The target is large ribosomal subunit protein uL23: MPSFDPRDLADLVRRPIVTEKATILMEQNKYTFEVIPKASKPEIKAAIEDLFQVKVVKVNTNLPPRKKRRVGKFIGYKPQYKRAIVTVAPGDEDKIRQVLFPEV

The starting binder is a nanobody, numbered sequentially like the target: EVQLVESGGGLVQAGGSLRLSCAASGSISSAFIVGWYRQAPGKQRVVVASIWSSDFKKYSNSVKGRFTISRDNAKNTVYLQMNSLKPEDTAVYYCWLFRGARDHYWGQGTQVTVSS

All structures and effects on binding described here are computer predictions, not measurements.

## Trial 1: I33P

The CDR1 change I33P ranks far worse than the starting design. I33 only grazes the target's V99, yet with proline there the model cannot settle on a binding position. So faint a contact hardly explains the drop. Proline restricts the backbone and removes its NH group, so it may disturb the loop's shape.

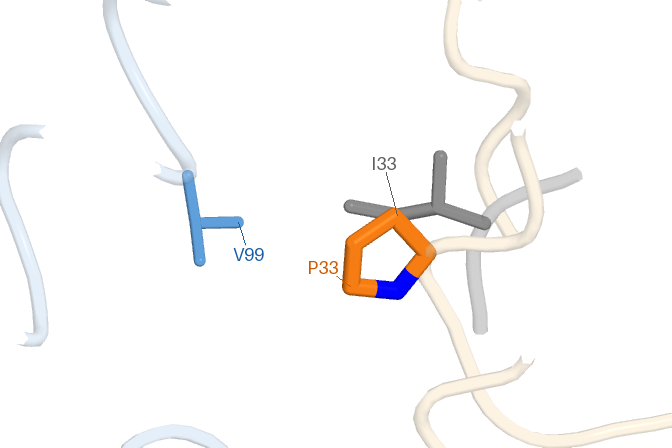
I33P near the target's V99, with the old side chain in gray, the new one in orange and target residues in blue. The close-ups each come from a single predicted structure, whose polar contacts are dashed; the text counts only contacts that most of the models share.

## Trial 2: K58Y+Y59H

With K58Y+Y59H in CDR2, the design ranks about the same, and the parent sequence stays. K58 donates a hydrogen bond to the backbone of the target's L100, while Y58 rests against the target's F101 instead. H59 loses a faint contact with the target's E103, and the binder's Y37 gains a hydrogen bond to the backbone of the target's Q98. Gains and losses may roughly cancel.

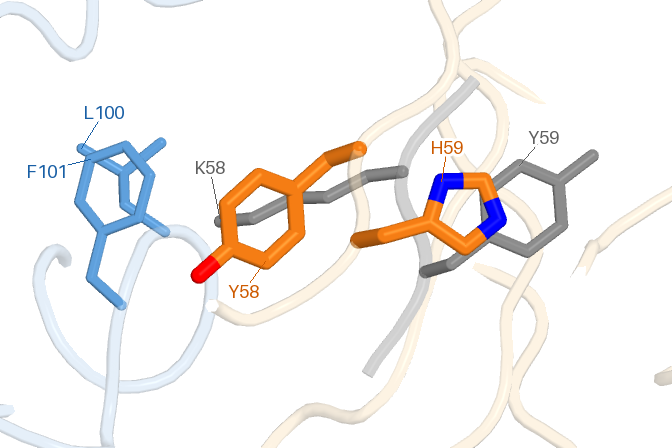
K58Y+Y59H with the target's L100 and F101.

## Trial 3: F56G

F56G ranks worse. In the parent sequence, this CDR2 ring lies against the target's R15 and P16, and glycine has no side chain to replace it. The hydrogen bond to the backbone of the target's R14 passes from the binder's S54 to S53, while S54 picks up the target's R15 and the binder's F98 reaches the target's L51. These adjustments apparently cannot make up for the missing nonpolar surface.

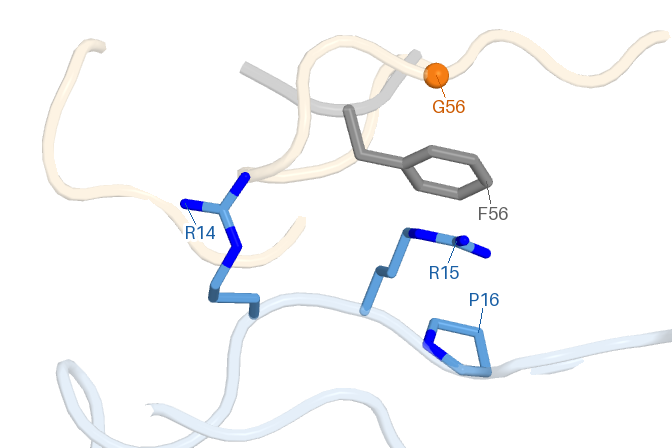
F56G with the target's R14, R15 and P16.

## Trial 4: F98L+A101Y

The CDR3 pair F98L+A101Y ranks far worse, and no reliable complex emerges. F98 normally touches the target's V99. A101 sits against the target's F52 and Q53, close enough to form a backbone-to-backbone hydrogen bond with its L51. Leucine may cover too little surface, or tyrosine may crowd that close approach, but the trial cannot separate the two.

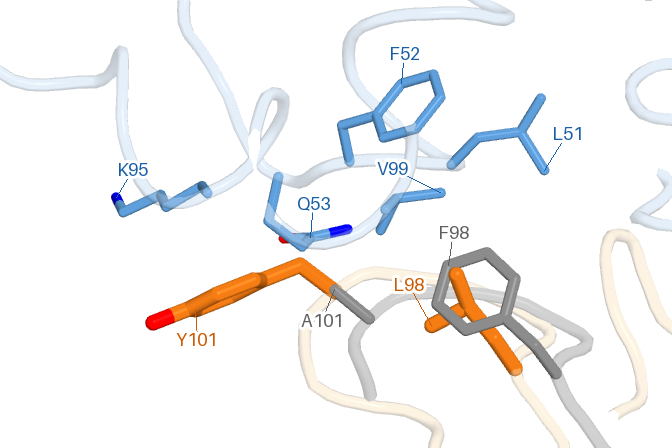
F98L+A101Y with the target's L51, F52, Q53, K95 and V99.

## Trial 5: F32N

On its own, F32N ranks far worse and leaves the binder's placement uncertain. F32, in CDR1, presses against the target's V13 and L51, both hydrophobic. Asparagine is smaller, and its amide needs hydrogen-bond partners that those side chains cannot supply. This suggests that the ring is an important nonpolar anchor.

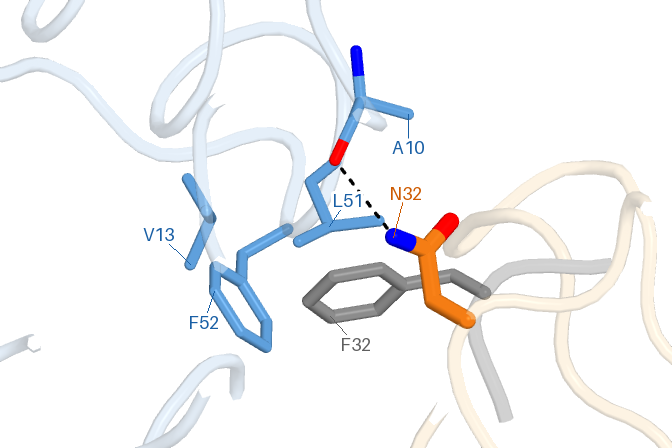
F32N with the target's A10, V13, L51 and F52.

## Trial 6: A101N

A101N also ranks far worse, with no dependable binding arrangement. Alanine's methyl group fits beside the target's F52 and Q53 while its backbone bonds to the target's L51. Both replacements tried here are larger and more polar, so a plausible reading is that this backbone contact leaves room for only a small side chain.

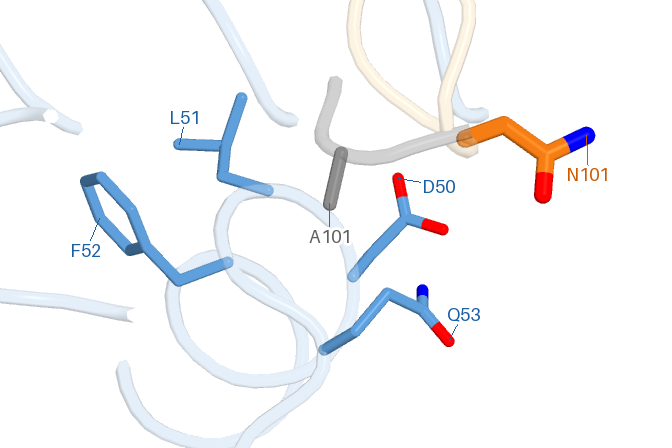
A101N, laid onto the parent's pose, with the target's D50, L51, F52 and Q53.

## Trial 7: Y59N+R102A

Together, Y59N+R102A rank worse. R102, in CDR3, both lies against the target's Q53 and hydrogen-bonds to it, whereas alanine keeps only the touch. Next door, the binder's A101 gains a backbone bond to the target's D50 but slips off its F52 and Q53. N59 gives up the faint contact with the target's E103. That contact also vanished in trial 2 without an overall penalty, making R102A the likelier cause, though it is not tested alone.

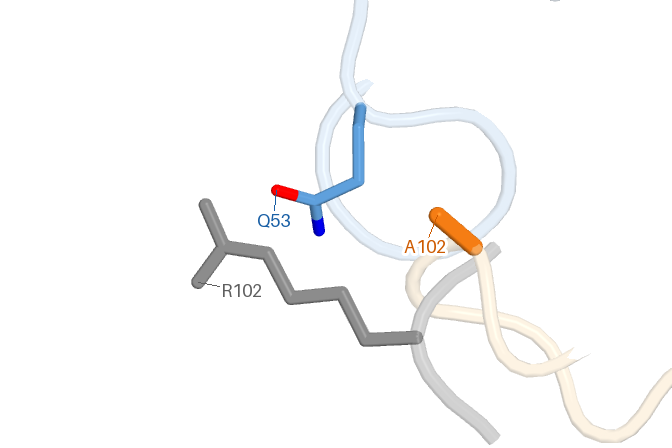
R102A with the target's Q53.

## Trial 8: S54G+G100D

The design ranks worse with S54G+G100D. In CDR2, glycine loses the serine's hydrogen bond to the backbone of the target's R14 and now just brushes that residue, while the binder's F56 leaves the target's P16. In CDR3, D100 makes fuller contact with the target's L51 than glycine did, but brings a negative charge close to the target's D50. Repulsion there, the loosened CDR2 or both may outweigh a new salt bridge between the binder's R102 and that same D50.

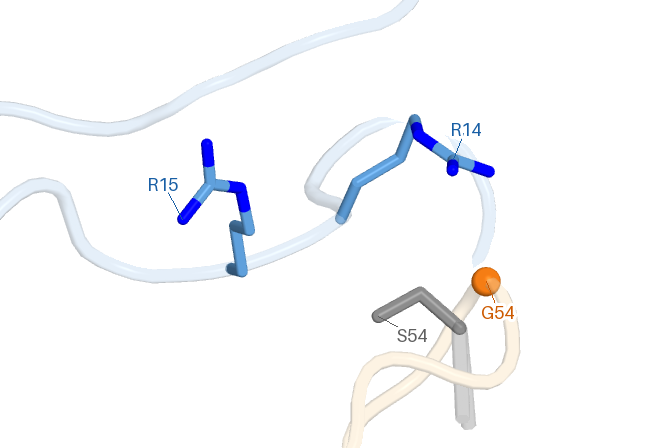
S54G with the target's R14 and R15.

## Trial 9: R102Y

R102Y ranks far worse, and the model finds no convincing way to dock it. Arginine reaches the target's Q53 with a flexible chain tipped with hydrogen-bond donors. A rigid tyrosine ring probably cannot reproduce that geometry. The variant with alanine here still docked, so an ill-fitting ring may cost more than a missing hydrogen bond.

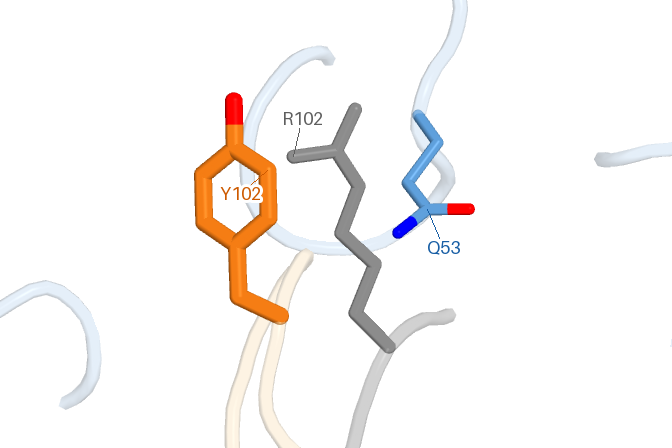
R102Y with the target's Q53.

## Trial 10: F56G+K58Y

Combining F56G+K58Y gives a design that ranks far worse and has no clear binding position. It removes both the ring that covers the target's R15 and P16 and the lysine that bonds to the backbone of its L100. F56G alone was a smaller setback, and K58Y was tolerated alongside Y59H. Perhaps CDR2 can stay in place after losing one of these holds, but not both.

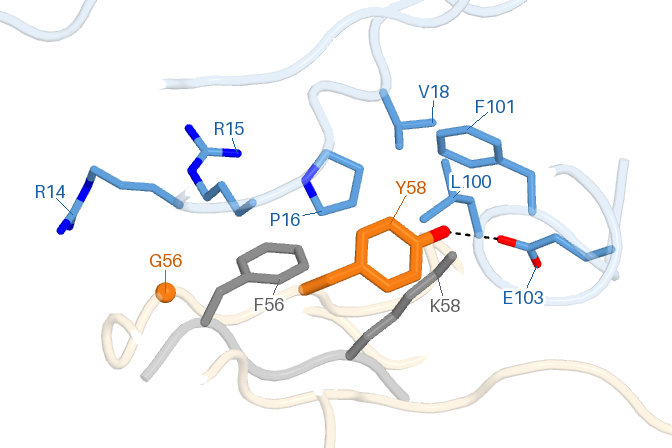
F56G+K58Y with target residues including R15, P16, L100 and F101.

## Trial 11: K58Y+F98N

K58Y+F98N ranks far worse, again without a trustworthy complex. Besides giving up the lysine's bond to the target's L100, it puts a polar amide where F98 met the target's hydrophobic V99. Trial 2 points suspicion toward F98N, although trial 10 warns that K58Y may make other losses harder to absorb.

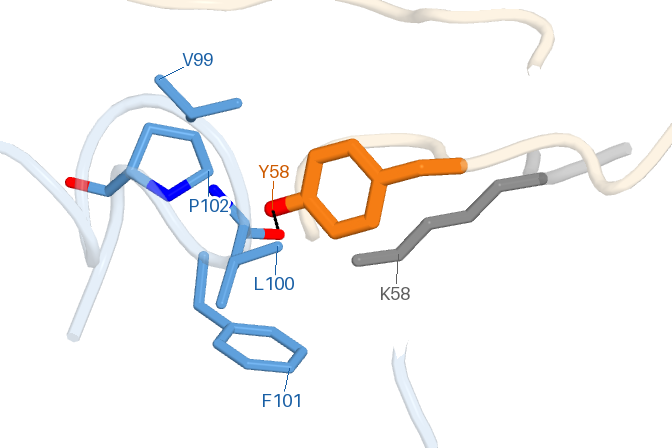
K58Y with the target's V99, L100, F101 and P102.

## Trial 12: W52I

W52I ranks better and becomes the new parent sequence. The CDR2 tryptophan spans the target's R15, P16 and L100, while isoleucine touches only P16. The binder's S54 also lets go of the target's R14, hydrogen bond included. In exchange, the binder's S53 settles against R14 and its F98 reaches the target's L51.

These contacts do not obviously explain the gain. One possibility is that a compact hydrophobic side chain lets the neighboring loops seat more comfortably than bulky tryptophan does.

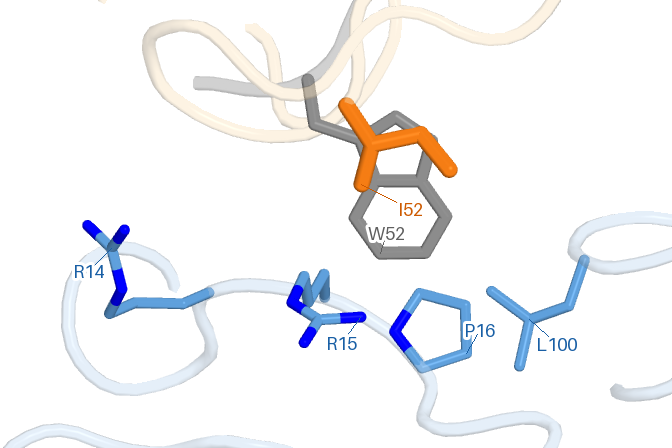
W52I with the target's R14, R15, P16 and L100.

## Trial 13: S53L

Added to the new parent sequence, S53L ranks far worse, and the predicted complex becomes unreliable. S53 sits against the target's R14, where the backbone offers hydrogen-bond partners. Leucine's branched, nonpolar side chain may fit awkwardly there, or cover polar groups without being able to bond to them.

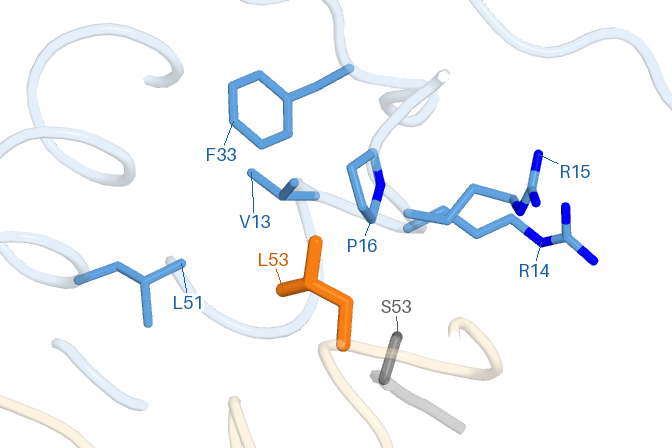
S53L with target residues including V13, R14, R15 and P16.

## Trial 14: F98Y+R99N

A far worse ranking follows F98Y+R99N, with no well-defined docking. In this parent sequence, F98 nestles among the target's L51, F52 and V99, while the binder's R99 only skims L51. Tyrosine would bring a hydroxyl into that hydrophobic patch, and losing the arginine might alter CDR3's shape. Leucine, asparagine and tyrosine at position 98 have all fared badly, but each came with another change, so the case for phenylalanine is only suggestive.

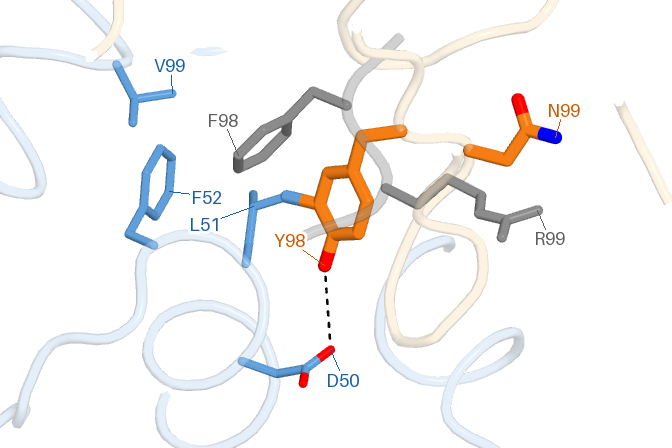
F98Y+R99N with the target's D50, L51, F52 and V99.

## Trial 15: I33T+F56P

I33T+F56P ranks far worse and yields no credible binding position. I33 now rests against the target's V99, and F56 against its R15. Threonine makes the first site more polar, while proline removes the ring at the second and constrains the CDR2 backbone. Either could be responsible.

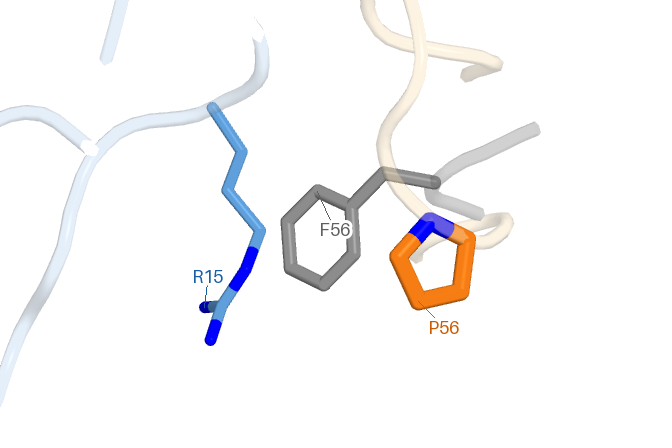
F56P, laid onto the parent's pose, with the target's R15.

## Trial 16: G100T+H104Q

With G100T+H104Q, the design ranks better, and both CDR3 changes join W52I in the parent sequence. Where glycine scarcely reached the target's L51, threonine fits against both D50 and L51. It adds modest bulk without the negative charge of the aspartate in trial 8. Elsewhere, the binder's V47 gains the target's E103, while its V46 and F98 lose the target's V104 and L51, respectively.

Neither histidine nor glutamine at binder position 104 makes lasting contact with the target. G100T is therefore the likelier contributor, though an indirect effect of H104Q remains possible.

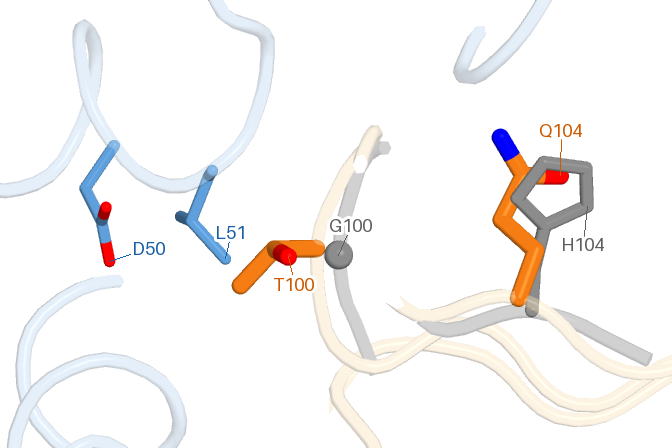
G100T+H104Q with the target's D50 and L51.

## Trial 17: A31S+F56N

A31S+F56N ranks worse. In CDR1, serine loses alanine's slight contact with the target's A10. In CDR2, asparagine only skims the target's R15 and P16, which phenylalanine covered. The binder's S53 gains a hydrogen bond to the backbone of the target's R14, and its F98 regains the target's L51. The pattern echoes F56G and suggests that position 56 needs nonpolar bulk, although A31S may share the cost.

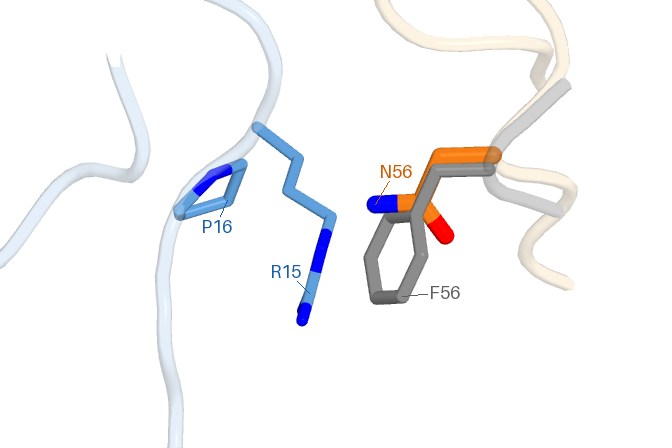
F56N with the target's R15 and P16.

## Trial 18: F32L+T100W

The pair F32L+T100W ranks far worse, and the binder docks differently. F32 contacts the target's V13, L51 and F52, but leucine keeps only L51. W100 leaves threonine's place beside the target's D50 and L51 and lands on its R15, P16 and F52. A smaller anchor and a much larger CDR3 side chain may together favor this shift, but their effects cannot be separated.

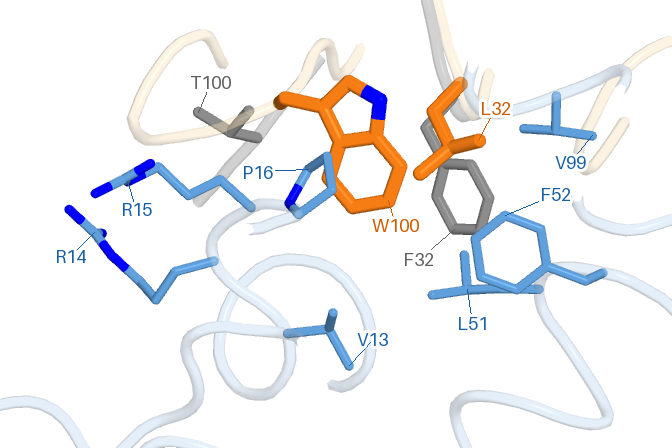
F32L+T100W, with the parent laid onto the variant's pose, among target residues including V13, R15, P16, L51 and F52.

## Trial 19: S53R+F56L

S53R+F56L ranks better, and both changes are kept. R53 preserves serine's contact with the target's R14 and adds hydrogen bonds to the backbone of its A10 and V13. Arginine's flexible reach and polar tip suit backbone carbonyls, suggesting that leucine's problem in trial 13 was shape or chemistry more than size.

L56 still offers a hydrophobic side chain to the target's R15, though it loses P16. The binder's F32, I33 and I52 gain contacts with the target's L100, V99 and R15, respectively, while its V47 loses the target's E103. The new hydrogen bonds are an appealing explanation, but neither change is tested alone.

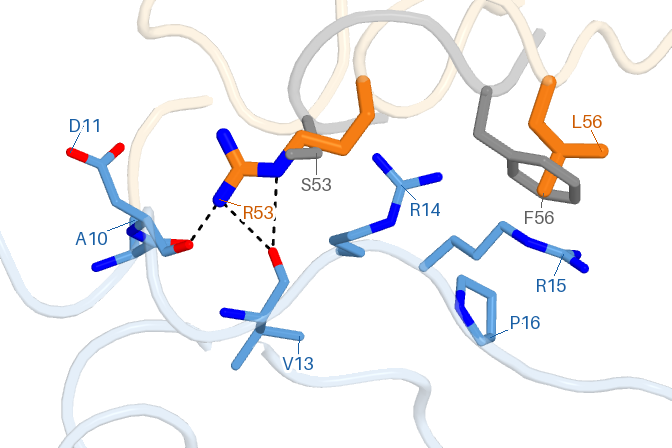
S53R+F56L with the target's A10, D11, V13, R14, R15 and P16.

## The resulting design

The best design carries W52I+S53R+F56L+G100T+H104Q. It ranks far better than the start, and its interface is predicted with confidence.

Its sequence is: EVQLVESGGGLVQAGGSLRLSCAASGSISSAFIVGWYRQAPGKQRVVVASIIRSDLKKYSNSVKGRFTISRDNAKNTVYLQMNSLKPEDTAVYYCWLFRTARDQYWGQGTQVTVSS

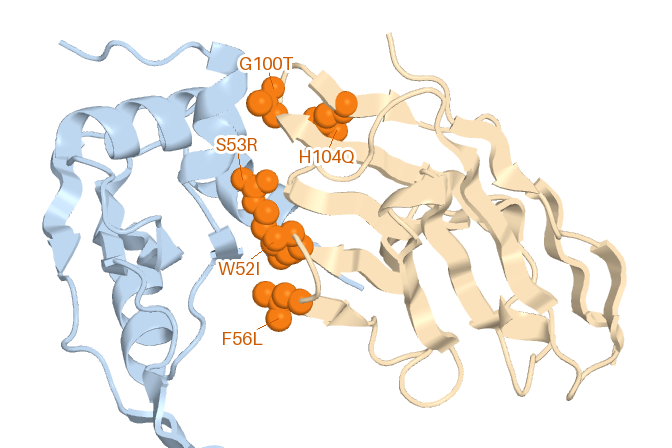
The whole final complex, with the target in pale blue, the binder in pale orange and side chains that differ from the start as orange spheres.

## What this target wants

The predictions favor hydrophobic cover for the target's V13, L51, F52, V99 and L100. The binder's F32 and F98 supply most of it, helped by I33, and phenylalanine is the best-supported choice at both 32 and 98.

Along the target's A10 to P16, they favor medium-sized hydrophobic side chains at binder positions 52 and 56, with a long hydrogen-bond donor at 53 to reach the backbone. The binder's K58 adds a bond to the backbone of the target's L100, and appears replaceable only in some combinations.

Around the target's D50 to Q53, the favored CDR3 has a modest, uncharged residue such as threonine at 100, a small alanine at 101 that allows backbone pairing, and arginine at 102 to bond with Q53.

The clearest things to avoid for predicted binding are asparagine at binder positions 32 and 101, proline at 33, leucine at 53, glycine at 56 and tyrosine at 102. Paired changes also argue, less firmly, against polar groups at 98 and against negative charge or a large ring at 100.